# Swapping side chains in a minibinder against a DinB family protein

The target was a DinB family protein: MGKHHRPTYQGVCFMTAIEALTFSLHLSQGILLGTLSDLNDGDLSSRPVSGSNRLCWQLGHLILSERFLLGETGCSYPELPEGFADQHANNPEITTSEAPLAWTVADYTRLLQETRETSIASLGQMNEADLDKPNTGRLAPKAPTYGNLFELAAQHFIMHSGQVSVIRRKLGKPVLF

The starting minibinder was: MLSPEERARKRAEAFEKAMYNAQKAMKYLEKYGSNGGDEEDYKKFMKYAMKYHRNLLLYFRLR

The two are predicted to dock like this:
Amino acid sequence: MGKHHRPTYQGVCFMTAIEALTFSLHLSQGILLGTLSDLNDGDLSSRPVSGSNRLCWQLGHLILSERFLLGETGCSYPELPEGFADQHANNPEITTSEAPLAWTVADYTRLLQETRETSIASLGQMNEADLDKPNTGRLAPKAPTYGNLFELAAQHFIMHSGQVSVIRRKLGKPVLF
Amino acid sequence: MLSPEERARKRAEAFEKAMYNAQKAMKYLEKYGSNGGDEEDYKKFMKYAMKYHRNLLLYFRLR
């Protein structure tokens, strides 16, 4: 009798790296959106700790960052709303701002979904060899290939889900992880 | 240092472990979604989801 009996949950099976990355993008999207599902718009002004960035900024940063990361693979995204990119820029004037919130949880959720679904669609047009194509952009030392860029995008959602978890604890929301 | 054969073996192992952990994660996510959500099932989902990501990252490092 073989020792490697692996239980299999029907409905999850990937034979290729494209399929695995597609699953990663769906999974990380589900984790992040789950952390937002019971938040109200006012919660968007919360910071995980003093001196850190507001939740609203973190969500906009995720949207912009994925578009930047996967733009290096040729992924093309629908236009963002006017002013959105500037309002989530990574500079101290924006990141330390206490300005009234301009966007709702619903707005961020829609844009996160649109961005990730576009990323998944773009990945679906690639083959296994495309994942080994070199990244010629400025992140090449950290993410040398297209495959690395897609995995980094999935991990970026997970990393920020951790930040949201800290905010949830501060708000008295149920512990998710 | 890994030989080419050892690298290929560890790469295949990482991919297999990634699939196993993805399957386990989805099993517990489904259990969590059934009948009102047990927090222990969600914790198991996250545990296996993180193991999945770790193994897939290893796969790409060895690719």

Every structure and outcome here was computed, with effects judged by comparing predicted interfaces, and nothing was measured.

## F to Y at position 15, A to V at position 22

These swaps were predicted to make the binder far less potent than the template, our best design so far and at this point the starting sequence. In the binder's first helix, F15 had rested against target F14 through A17 and A20, and A22 against target F14 and F23. The mutant could not be placed reliably. Both swaps added bulk, so crowding was one possible cause.

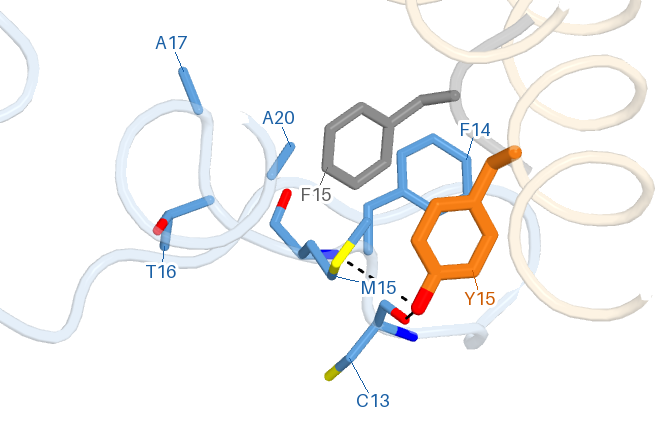
F to Y at position 15 beside target F14, M15 and A20, with the old side chain gray, the new one orange and target residues blue. The close-ups each come from a single predicted structure, whose polar contacts are dashed; some don't hold up in repeat predictions, and the text doesn't count them.

## Y to F at position 20, Y to F at position 42

The predicted effect of removing these two hydroxyls was detrimental to binding. Position 20 had no lasting contact with the target either way. Binder F42 kept target L176 and added F177, while binder Q23 and L57 picked up target P7 and E151. Those gains did not explain the setback.

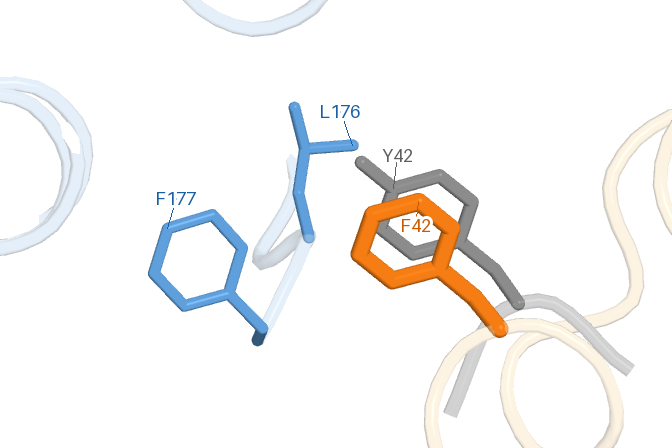
Y to F at position 42, near target L176 and F177.

## E to I at position 30, Y to M at position 42

Modeling suggested that this pair greatly loosened binding, leaving the binder's placement uncertain. In the template, E30 had hydrogen-bonded to target Y9, and Y42 had leaned on target L176. Isoleucine could not supply that bond and methionine lacked the ring, so either might have mattered.

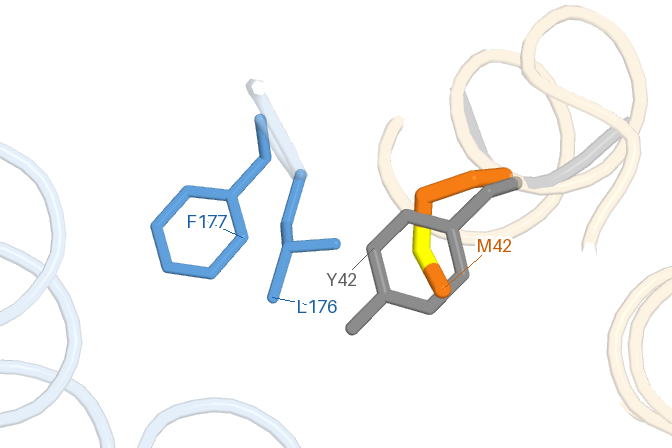
Y to M at position 42, overlaid on the template's pose near target L176 and F177.

## H to F at position 53, Y to F at position 59

The takeaway here was that predicted binding deteriorated sharply. On the binder's second helix, H53 had met target S24 and I158, and Y59 had met target A17. No dependable complex emerged. Perhaps a larger, nonpolar ring suited the serine poorly, but neither swap was tested alone.

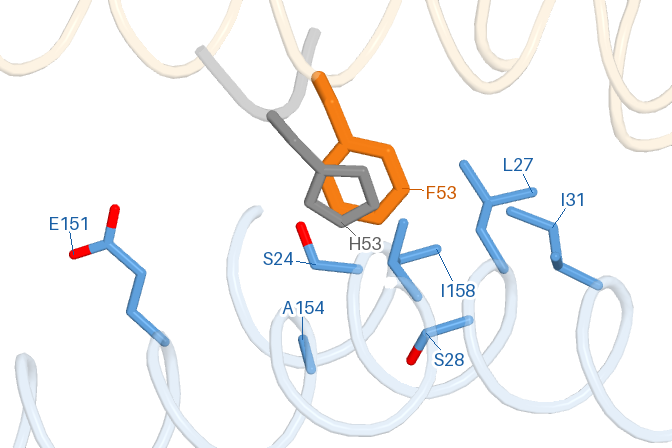
H to F at position 53, among target S24, L27 and I158.

## F to V at position 15, L to A at position 57

This mutant was expected to bind far less potently than the template. Binder V15 lost the whole target patch that the ring had covered, and E30 stopped resting on target Y9. Position 57 only grazed the target before and after, so I read the shortened side chain at 15 as the likelier cause.

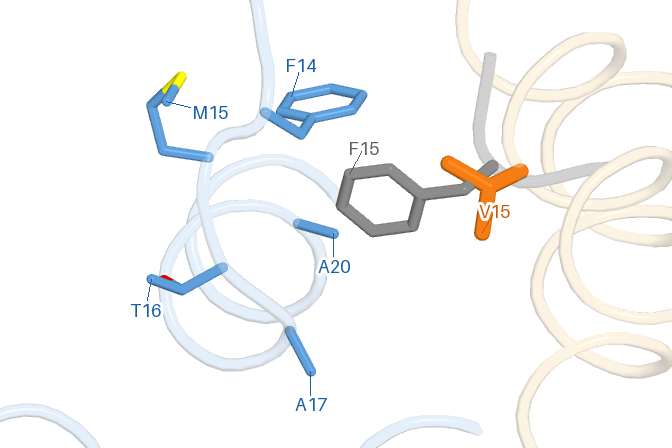
F to V at position 15, beside target F14 through A17 and A20.

## A to L at position 22, M to I at position 46

The computed effect on binding was strongly detrimental. Binder I46 kept methionine's partners, target I31 and F177. Binder L22, though, traded target F14 for M15, and binder F15 lost target F14, M15 and T16. Despite gains elsewhere, the bigger leucine may have pried that ring from its seat.

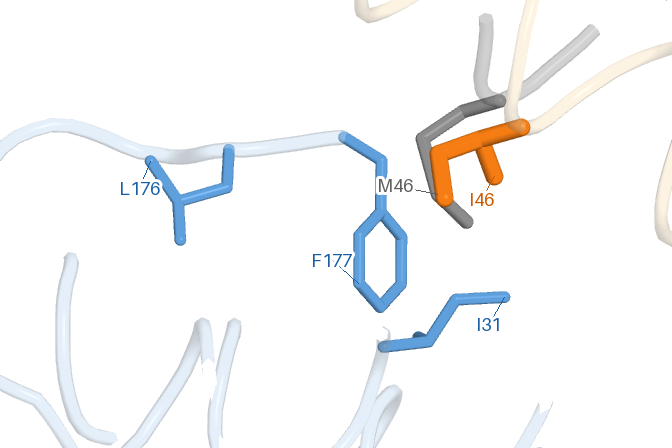
M to I at position 46, near target I31 and F177.

## E to Q at position 30, N to S at position 35

The modeled complex suggested much looser binding than the template's. Binder Q30, now uncharged, lost the hydrogen bond to target Y9, while loop position 35 stayed out of the interface. Binder F15, Q23 and M26 also lost contacts, including Q23's bond to the backbone of target V12, so the first helix may have been unsettled more widely.

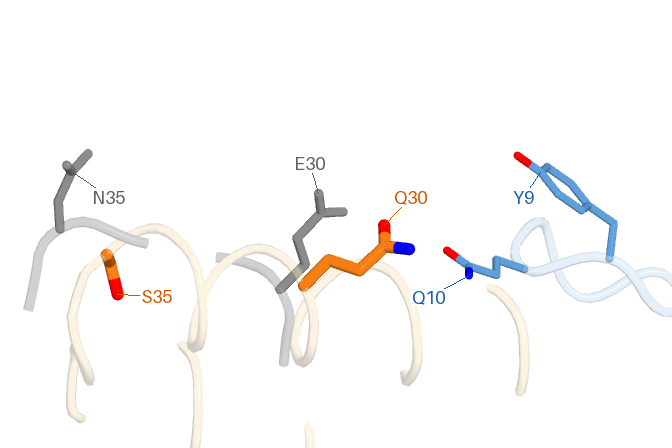
E to Q at position 30 and N to S at position 35, with target Y9 and Q10.

## F to L at position 15, Q to Y at position 23

The upshot was that predicted binding deteriorated badly, with no trustworthy arrangement to inspect. Leucine lacked the flat face that binder F15 had laid against the target, and tyrosine replaced the amide that had bonded to target V12's backbone. Either loss could have contributed.

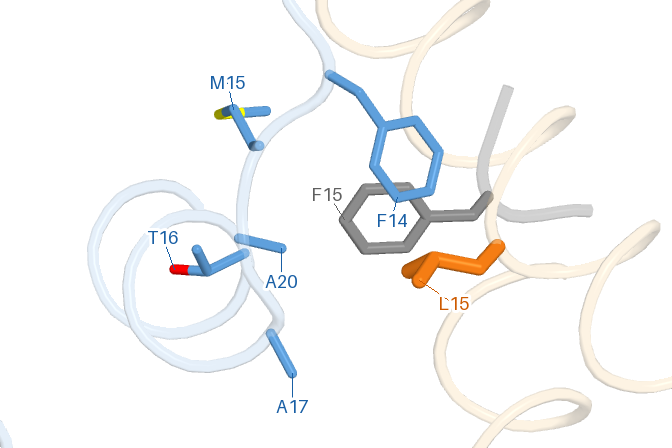
F to L at position 15, beside target F14, M15 and A20.

## A to Y at position 18, E to D at position 30

Together these were predicted to leave the binder far less potent, and its position was unresolved. Binder A18 had just brushed target F14, so tyrosine might not have fitted. Aspartate kept the charge of binder E30 but, being shorter, might not have reached target Y9.

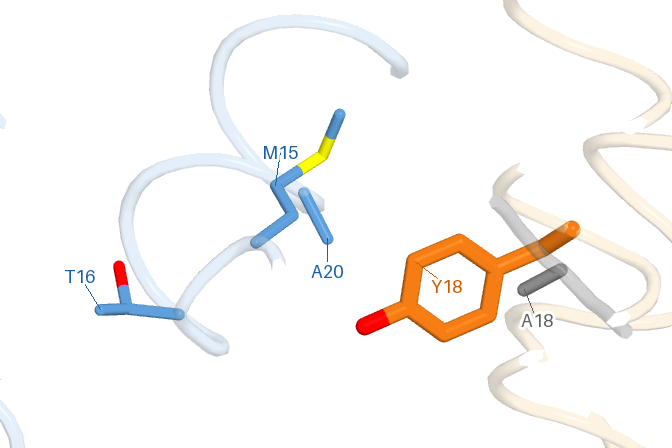
A to Y at position 18, near target M15, T16 and A20.

## M to R at position 46, Y to M at position 59

The effect on modeled binding was severely detrimental, and no convincing complex formed. Binder M46 had nestled against target I31 and F177, greasy neighbors that probably suited a charge poorly. The second swap also removed the ring that had touched target A17.

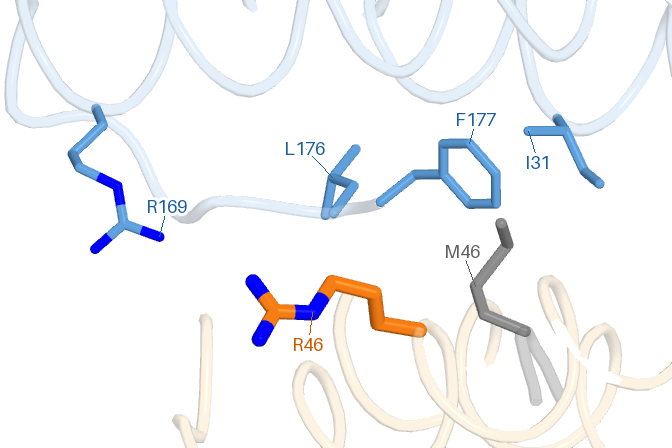
M to R at position 46, near target I31, R169 and F177.

## Y to I at position 59, F to I at position 60

Modeling pointed to much looser binding, without settling where the mutant sat. Both template rings had touched target A17, and F60 had also reached target L21 and G147. Isoleucine, shorter and branched near the backbone, may have covered that surface less well.

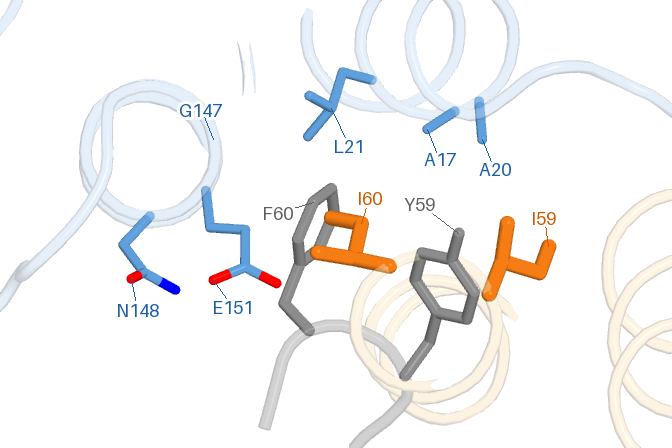
Y to I at position 59 and F to I at position 60, near target A17, L21 and G147.

## K to M at position 24, L to G at position 57

The takeaway for this pair was that predicted binding improved, and the mutant became the template. Position 24 made no persistent contact before or after. Binder L57 had skimmed target E151 and Q155, and glycine skimmed only E151. Packing against target Y9 passed from binder M26 and E30 to Q23. Removing a greasy side chain beside polar residues may have helped, but the contacts gave no clear explanation.

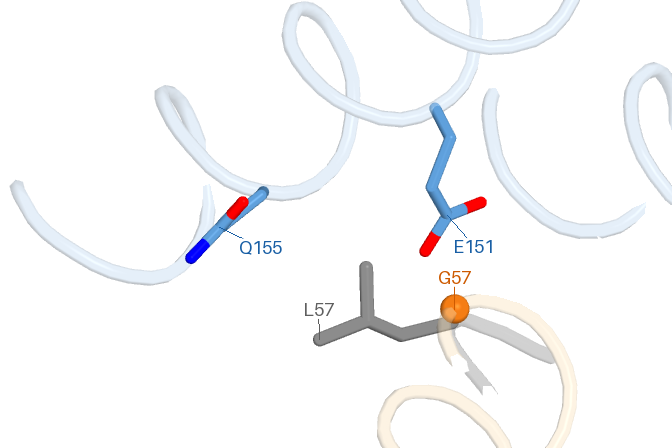
L to G at position 57, near target E151 and Q155.

## F to P at position 15, Y to F at position 52

Relative to the new template, this mutant was predicted to be far less potent, and it found no reliable seat. Binder Y52 had touched target F14, F23 and S24 and bonded to the backbone of A20, a bond phenylalanine could not make. Proline both removed the aromatic ring at 15 and risked distorting the first helix, making it my main suspect.

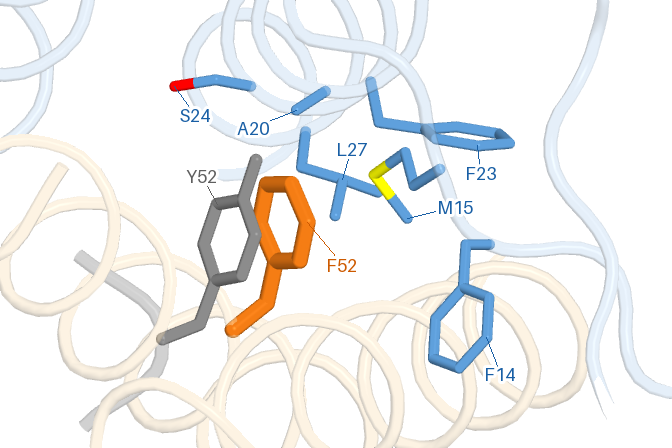
Y to F at position 52, among target F14, A20, F23 and S24.

## F to A at position 15, A to E at position 22

The expected effect on binding was heavily detrimental. Binder A15 no longer held the patch around target M15 and A17. Binder E22 put a charge against target M15 and F23, and binder Q23 lost its packing with target Y9 and V12. Both swaps plausibly weakened hydrophobic contact.

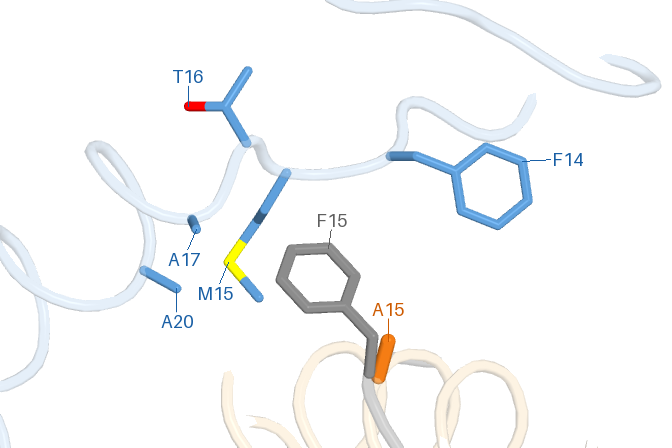
F to A at position 15, beside target F14, M15 and A17.

## F to Y at position 45, F to M at position 60

Modeling suggested that these swaps loosened binding greatly, leaving the complex's arrangement in doubt. In the template, F45 had lain against target L27 and I31, and F60 against target L21, L131 and G147. A hydroxyl may have been unwelcome in the first greasy patch, or flexible methionine a poor substitute for the ring in the second.

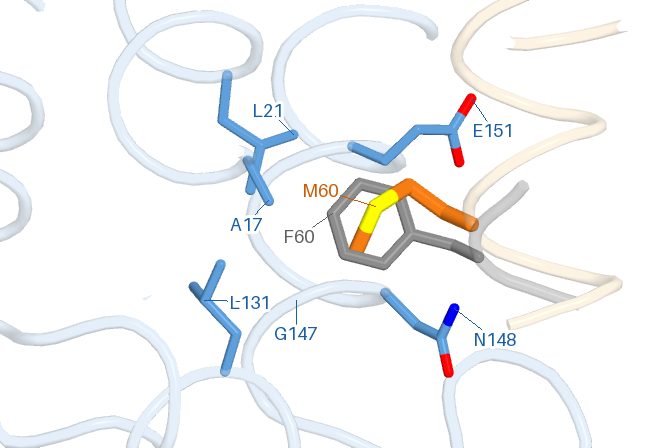
F to M at position 60, near target L21, L131 and G147.

## M to I at position 19, F to L at position 45

The message here was that predicted binding deteriorated steeply, with the binder shifted. Its I19 still touched target F14, but its L45 exchanged target L27 for F177 while keeping I31. Binder M46 lost target I31 and F177, and binder M50 lost target I158. New contacts, including a salt bridge from binder R11 to target D132, apparently did not compensate.

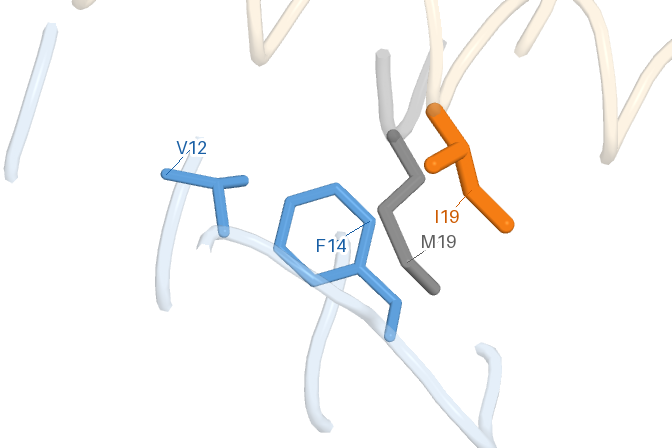
M to I at position 19, near target V12 and F14.

## M to I at position 19, Y to R at position 42

This pair was predicted to render the binder less potent than the template. The binder shifted, with I19 still on target F14 and R42 meeting target V175 and F177 instead of L176. The salt bridge from binder R11 reappeared, but M46 and M50 again left target I31 and I158. Both shifted mutants carried I19, which implicated it without proving the case.

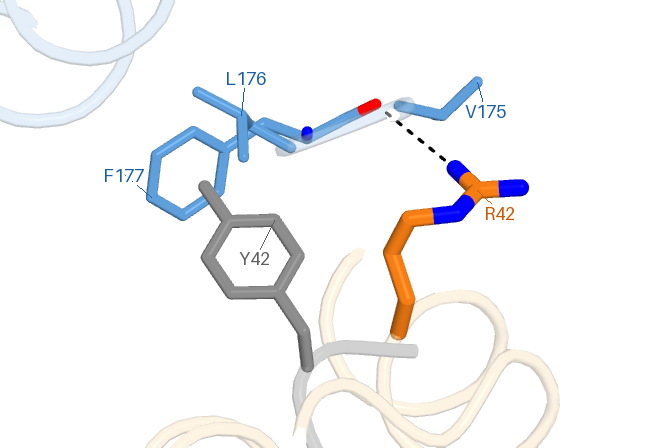
Y to R at position 42, near target V175, L176 and F177.

## M to Q at position 19, Y to F at position 52

The predicted effect on binding was favorable, and this mutant became the template. Binder Q19 kept target F14, added C13 and hydrogen-bonded to F14's backbone, which methionine had not done. Binder F52 gave up the bond to target A20 but kept F14, F23 and S24 and reached L27. The new bond and the broader packing could each have helped, though their shares could not be separated.

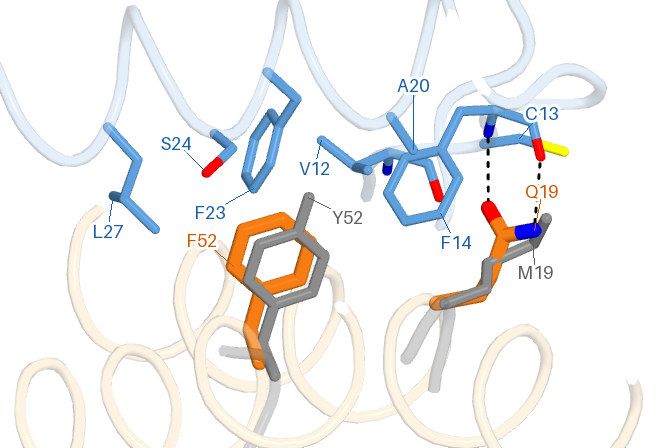
M to Q at position 19 and Y to F at position 52, near target C13, F14, F23 and L27.

## The final design and what the predictions favored

The best design overall carried M24, G57, Q19 and F52, and was predicted to bind far better than the start, with a confidently modeled interface: MLSPEERARKRAEAFEKAQYNAQMAMKYLEKYGSNGGDEEDYKKFMKYAMKFHRNLGLYFRLR

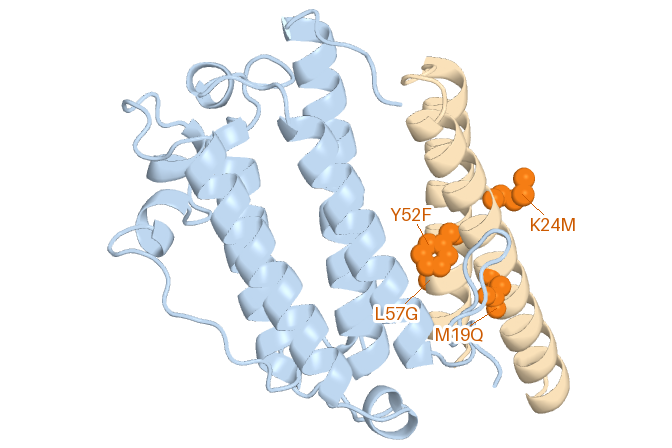
The whole final complex, with the target pale blue, the binder pale orange and side chains that differ from the start as orange spheres.

On the binder's first helix, the predictions favored phenylalanine at 15, spread over target F14 through A17 and A20; every mutant that replaced it fared far worse. They also favored small alanines at 18 and 22, glutamines at 19 and 23 to bond with the target's backbone, and keeping glutamate at 30, although that made no lasting contact in the final complex.

On the second helix, they favored hydrophobic side chains: F45 and M46 against target I31, F52 among target F14, F23 and L27, and F60 against target L21 and L131, with tyrosines retained at 42 and 59. Polar contacts completed the interface, with binder H53 bonding to target S24 and the terminal R63, never swapped, forming salt bridges with target E128 and D132.

The predictions argued against bulk at binder positions 18 and 22, charge at 22 and 46, isoleucine at 19, and loss of the rings at 15, 45 and 60. Because every swap came with a partner, each of these preferences remained an inference.